# An antibody Fv against a possible transcriptional regulator from Rhodococcus

The target is a possible transcriptional regulator from Rhodococcus, perhaps one domain of it: MTRRKCHGHTLGRTSIGFDATAAATIREHRLEACRQAMVAPRNTPRSLTDIATQFGFVDLSVFSGAFTATHGISPSRYREQHR

The starting Fv, numbered sequentially along each chain: VH: EVQLVESGGGLVQPGGSLRLSCAASGYTLDYYFMNWVRQAPGKGLEWVGMIYPANNVKRYNQKFKDRFTISVDKSKNTLYLQMNSLRAEDTAVYYCARQDFDGDIISRIYWGQGTLVTVSS VL: DIQMTQSPSSLSASVGDRVTITCRASKTVFNDLAWYQQKPGKAPKLLIYSASSLQSGVPSRFSGSGSGTDFTLTISSLQPEDFATYYCQQFDQFPYTFGQGTKVEIK

Backbone model:
Amino acid sequence: MTRRKCHGHTLGRTSIGFDATAAATIREHRLEACRQAMVAPRNTPRSLTDIATQFGFVDLSVFSGAFTATHGISPSRYREQHR
Amino acid sequence: EVQLVESGGGLVQPGGSLRLSCAASGYTLDYYFMNWVRQAPGKGLEWVGMIYPANNVKRYNQKFKDRFTISVDKSKNTLYLQMNSLRAEDTAVYYCARQDFDGDIISRIYWGQGTLVTVSS
Amino acid sequence: DIQMTQSPSSLSASVGDRVTITCRASKTVFNDLAWYQQKPGKAPKLLIYSASSLQSGVPSRFSGSGSGTDFTLTISSLQPEDFATYYCQQFDQFPYTFGQGTKVEIK
């Protein structure tokens, strides 16, 4: 395993940025999945905690912070607006 | 113990620039709204903006959007406010404030002591 | 932006008085409202969050009520340490605006 085009050195400091960018993209996809689950039609609404944990957020507080920063209003306000 | 300590205030001429710091201890910044709030002498409180460090999302009062920039340095656990094109009306005490979440509810807000910026012509 | 309007701008009261301060939002902020106390030269201190929840360590003579657009801070029996300026702030949507403040002075 040497400095090949697909590993290591061609990617130097870029591969560090790549790892951080990949993590950010995964978080963004999880946030969007939560958003879609929050507004999906259901007979009984799912709890925000269950949605958040289903998509890999540690707890509702971490989800709420990320969601509110991104969307400008809280998850519960967002869901109410999209009833 | 949670502490927020602002610094970097001082006297600056109109049109000048200044960077304020808010050093946080007792916690890491990642999962809190880190806010800047200002108060002109004898006046009320005015929200400047915030950053959510975990995803680097920033929100500003439109009044300041083109002149002020909020940032964090996670390695120093420090929040910054870069202020450019300063005017006399920017004279104020500047506070940083940490905003907690308990689920979907804002439950606690911790304030620093403030740092005074004086913009004098 | 949501405008927060406090009434009154100032008031004079005696120790033992019941003091009522109002805050009105230009749009509903649901229950996403906090009340602060500020003394000269000091940072604001949180009294009430979520419209009516008393912050730990705050005396029970402070209470908050209301929802939607109309909110009230009540001090049931004013004490000497309560002479200060009081602010409301909404957290429903950015920018997180404050009311203009209410100064409570000794009569």

All structures and outcomes here are computed predictions, and none has been tested at the bench.

## Around the target helix from S61 to T70

Round 1. Under VL Y96→W, predicted binding to the target is worse. The CDR-L3 tyrosine only grazes target T68, and the tryptophan finds no steady contact. VH F101 also loses its backbone hydrogen bond to target S61, which suggests that the larger ring disturbs the neighbouring CDR-H3. The starting design remains the running best.

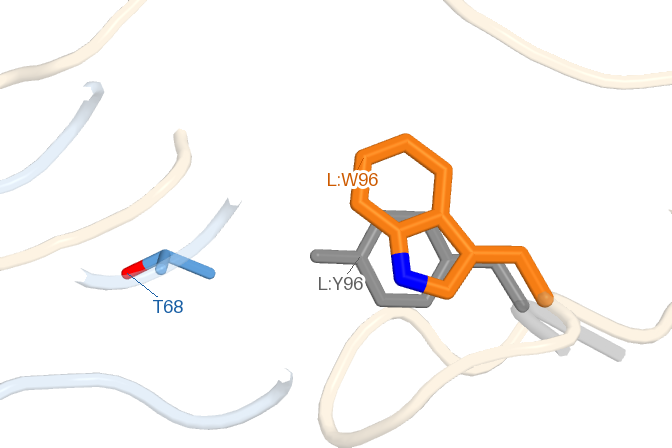
VL Y96→W beside target T68, with the old side chain gray, the new one orange and the target blue. Only one of the repeated predictions is pictured each time, with dashes for its possible hydrogen bonds; the discussion ignores those that don't recur across predictions.

Round 2. Introduced into CDR-H2, VH Y52→G severely compromises the predicted affinity. The tyrosine lies against target G65, A66 and A69, whereas the glycine variant cannot be placed reliably. Such small residues leave a flat patch on a helix, well suited to a ring, and glycine presumably leaves it uncovered.

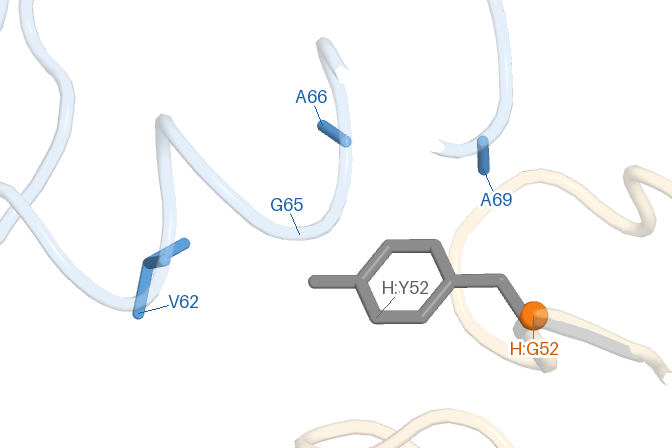
VH Y52→G, overlaid on the earlier pose, with target V62, G65, A66 and A69.

Round 3. With VH F33→M in CDR-H1, the Fv is expected to bind more weakly than the running best. The phenylalanine covers target G65, T68 and A69. Methionine yields no dependable pose, so I can only guess that its flexible chain offers the helix a less definite surface.

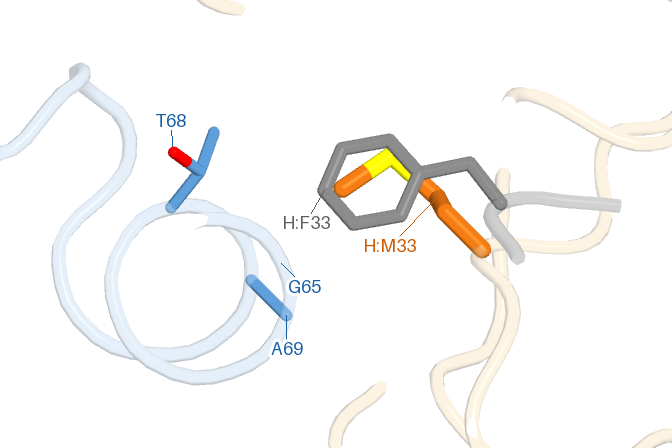
VH F33→M with target G65, T68 and A69.

Round 4. Under VH F101→L in CDR-H3, modelled binding is far worse. The phenylalanine rests on target S61 and G65 while its backbone hydrogen-bonds to S61, and with leucine the docking becomes uncertain. Leucine has the same backbone groups, so the ring may be what seats this stretch of loop.

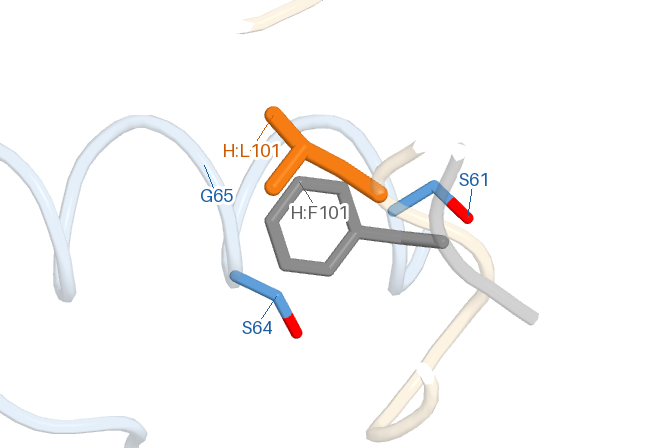
VH F101→L with target S61, S64 and G65.

Round 5. Introduced into CDR-H2, VH N55→L gives an improved predicted affinity. The asparagine only skims target A66, A69 and T70, while leucine settles against A66 and reaches target R27 on another helix. The likely gain is nonpolar contact, since an alanine methyl and the aliphatic stem of an arginine both suit leucine better than an amide. This variant becomes the running best.

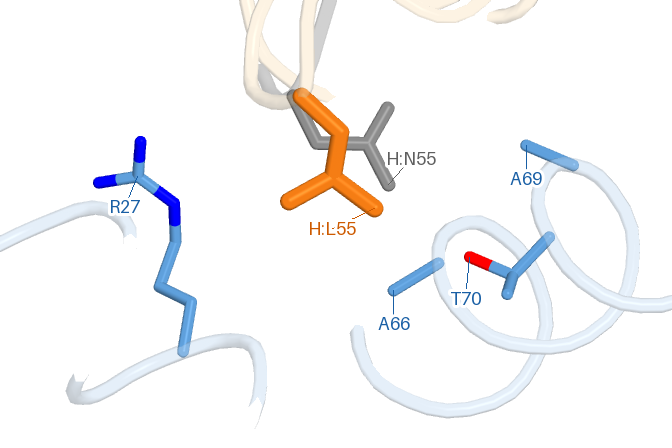
VH N55→L with target R27, A66, A69 and T70.

Round 6. With VH R59→W, also in CDR-H2, the Fv is predicted to bind far more weakly than the running best. The arginine hydrogen-bonds to the backbone of target A69 and T70, and the tryptophan variant has no well-defined placement. Carbonyls near a helix's C-terminal end welcome a positively charged donor, a role an indole probably cannot fill.

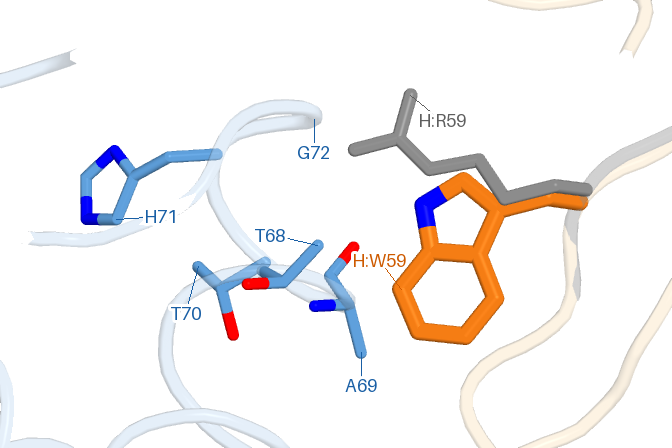
VH R59→W, overlaid on the earlier pose, with target T68 through G72.

## The G72 loop and the surface around S76 and R77

Round 7. Under VL D92→W in CDR-L3, computed binding is far worse. In the running best, this aspartate forms a salt bridge with target R77. Tryptophan instead leans on target R77 and Q81, while R77 gains a hydrogen bond from VL N31 and a salt bridge with VL D32. Losing the acid may matter, but with so much apparent compensation, the contacts do not explain the size of the drop.

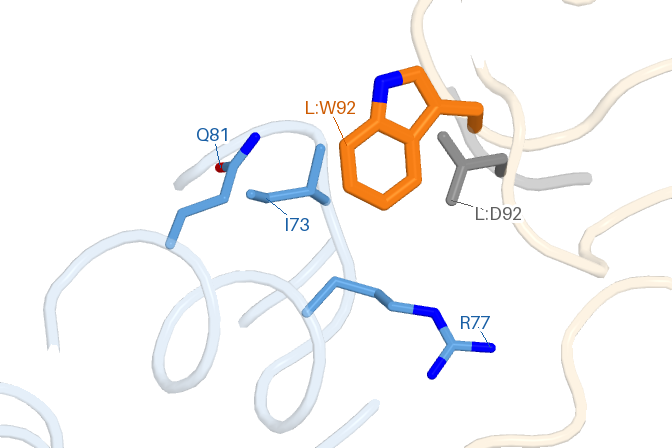
VL D92→W with target I73, R77 and Q81.

Round 8. Introduced into CDR-L1, VL F30→Y leaves the predicted affinity about the same. Either ring lies against target R77, and the added hydroxyl picks up no hydrogen bond. The running best keeps its phenylalanine.

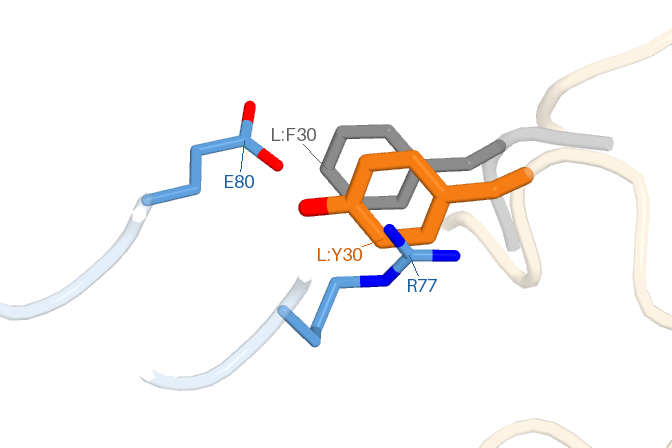
VL F30→Y with target R77 and E80.

Round 9. With VH D104→H in CDR-H3, the Fv is expected to bind more weakly than the running best. Aspartate hydrogen-bonds to the backbone and side chain of target S76, and histidine keeps only the side-chain bond. VH I105 gains contact with target T68, but VH R59 loses its bond to the target T70 backbone and VH G103 its backbone bond to target S61. A carboxylate probably suits this spot because S76 lies at the start of a helix, where backbone NH groups are exposed.

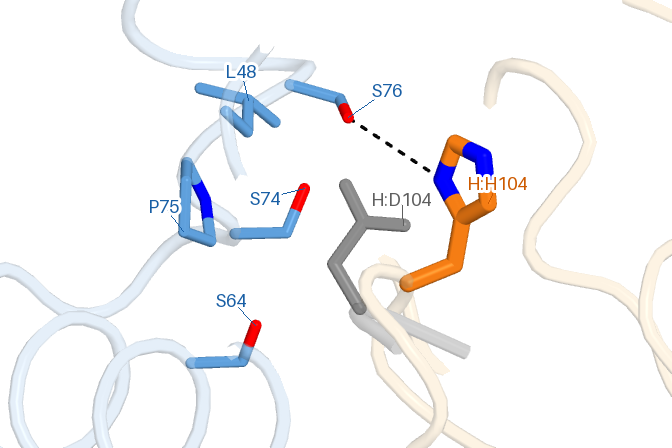
VH D104→H with target S64, S74, P75 and S76.

Round 10. Under VL F94→Q in CDR-L3, predicted binding is far worse. The phenylalanine sits on target G72, in the loop between helices, and the glutamine variant gives no trustworthy pose. Glycine leaves its backbone open to a flat ring, for which a flexible polar chain seems a poor substitute.

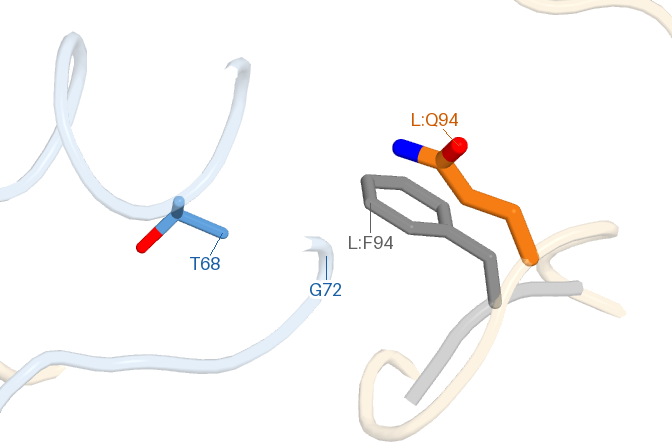
VL F94→Q with target T68 and G72.

Round 11. Introduced at the same position, VL F94→I badly compromises the modelled affinity. The ring on target G72 is gone, and again the complex cannot be placed with confidence. Isoleucine is thoroughly hydrophobic, so I infer that shape matters here as well as greasiness.

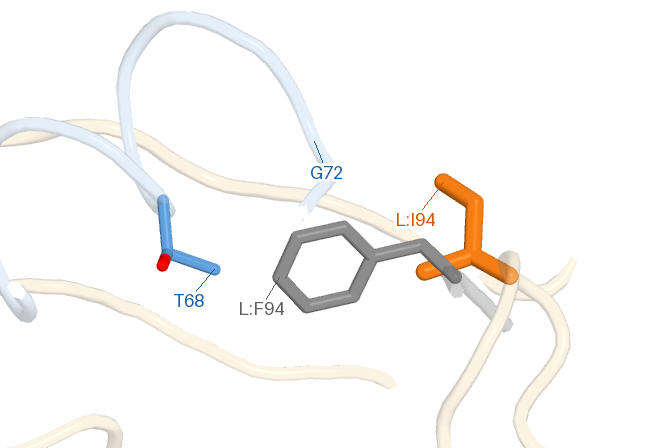
VL F94→I with target T68 and G72.

## The A69 face and its flanks

Round 12. With VH F33→L, the Fv is predicted to bind more weakly than the running best. Where phenylalanine spans target G65, T68 and A69, leucine touches only A69. VH F101 picks up contact with target T68, apparently too little to make up for the thinner coverage from CDR-H1.

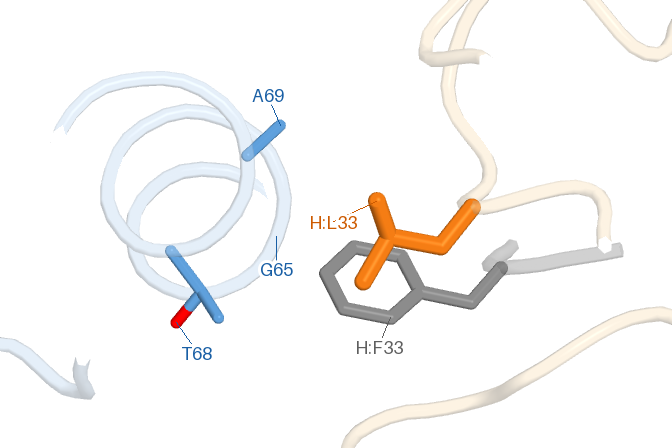
VH F33→L with target G65, T68 and A69.

Round 13. Under VH D104→E, computed binding is better. Glutamate preserves the hydrogen bonds to the backbone and side chain of target S76, and adds packing against target L60, P75 and S76. The extra methylene seems to fill space while retaining the negative charge that histidine lacks. The mutation joins VH N55→L in the running best.

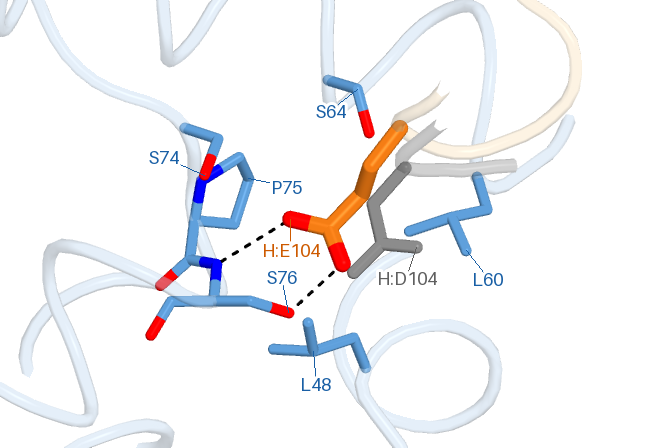
VH D104→E with target L60, S74, P75 and S76.

Round 14. Introduced together, VH Y52→Q + VH E104→P + VL F94→H greatly reduce the predicted affinity. The original residues engage the target's G65, A66 and A69 patch, its S76 region and its G72, respectively, and the variant has no reliable pose. Proline cannot reproduce the carboxylate's hydrogen bonds, and the other changes alter packing surfaces, but the loss cannot be assigned to any one mutation.

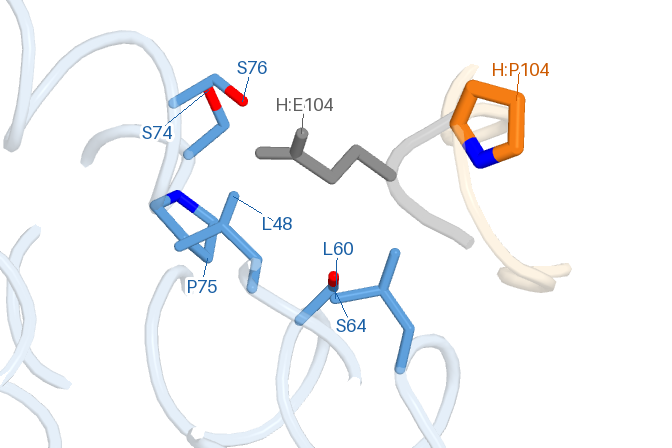
VH E104→P, overlaid on the earlier pose, with target L60, S74, P75 and S76.

Round 15. With VL F94→L, the Fv is expected to bind far more weakly than the running best. Once more, removing the ring from target G72 leaves the docking unresolved. Leucine branches differently from isoleucine yet fares similarly, which strengthens the case for a flat aromatic face.

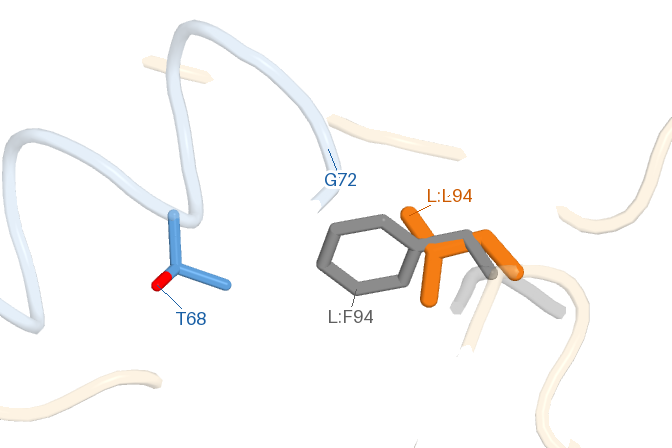
VL F94→L, overlaid on the earlier pose, with target T68 and G72.

Round 16. Under VH Y52→Q alone, modelled binding is worse. Glutamine holds on to target A69 but gives up G65 and A66, and the pose shifts. The penalty is milder than with glycine, as one would expect if partial coverage of this patch is worth something and a full ring more.

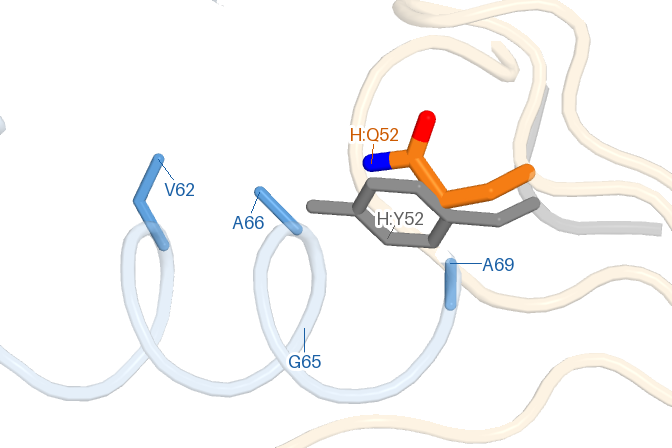
VH Y52→Q with target V62, G65, A66 and A69.

Round 17. Introduced together, VH F33→I + VL F30→W + VL Q93→R give an improved predicted affinity. The isoleucine keeps target T68 and A69 but loses G65. The tryptophan lies on target R77 as phenylalanine does, and the CDR-L3 arginine, like the glutamine it replaces, only brushes target G72 and I73.

Nearby, VH Y31 trades its packing on target V62 for a hydrogen bond to target R27, VH M50 meets target A69, and VH F101 adds target S64. The benefit could come from this resettling, from a broader ring against R77, or from both, since no variant separates the mutations. All three are carried forward.

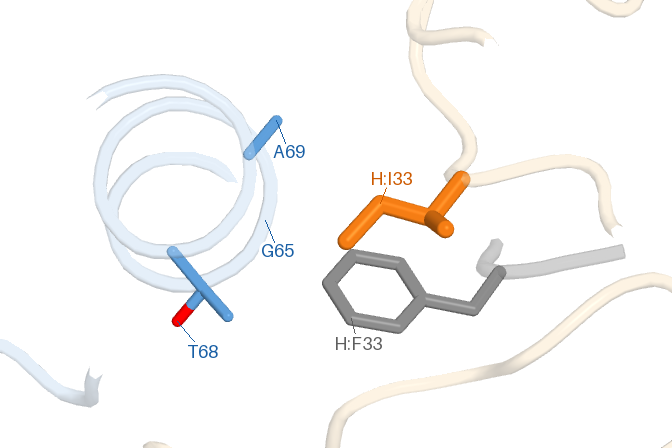
VH F33→I with target G65, T68 and A69.

## The interface as a whole

The best design overall carries VH F33→I + VH N55→L + VH D104→E + VL F30→W + VL Q93→R. It is predicted to bind far better than the starting Fv, although confidence in its modelled interface is only moderate.

Its sequence: VH: EVQLVESGGGLVQPGGSLRLSCAASGYTLDYYIMNWVRQAPGKGLEWVGMIYPALNVKRYNQKFKDRFTISVDKSKNTLYLQMNSLRAEDTAVYYCARQDFDGEIISRIYWGQGTLVTVSS VL: DIQMTQSPSSLSASVGDRVTITCRASKTVWNDLAWYQQKPGKAPKLLIYSASSLQSGVPSRFSGSGSGTDFTLTISSLQPEDFATYYCQQFDRFPYTFGQGTKVEIK

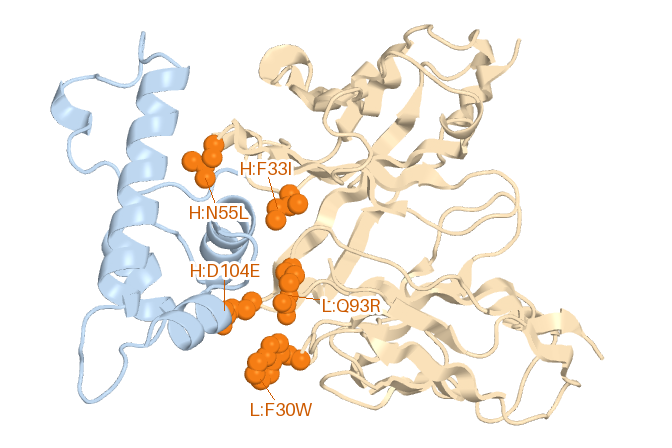
The whole final complex, with the target pale blue, the binder pale orange and the side chains that differ from the start as orange spheres.

The predictions favor a binder that covers this target's small, flat residues with rings. That means VH Y52 over target G65, A66 and A69, VH F101 along the helix face from target S61 to T68, and VL F94 over target T68 and G72. Leucine at VH 55 extends the packing to the neighbouring helix, where it ends up against target R27 and E28. VH 33 is less clear-cut: phenylalanine is preferred to methionine or leucine, while isoleucine, which also reaches target T68 and A69, appears only alongside other mutations.

Around that core, they favor polar groups matched to the target's backbone. VH R59 donates hydrogen bonds at target A69 and T70, and the CDR-H3 backbone at VH F101 and G103 engages target S61 and S64. Target S76 is best served by an acid at VH 104, glutamate ahead of aspartate. Beside target R77, the models support keeping an aromatic residue at VL 30 and the aspartate at VL 92, although the latter's salt bridge is not seen in the final complex.

They disfavor exchanging the rings at VH 52, VH 101 or VL 94 for nonaromatic residues, replacing the acid at VH 104 with histidine, and putting tryptophan at VH 59, VL 92 or VL 96. Extra bulk seems to help where it adds packing and leaves the hydrogen bonds to the target's backbone intact.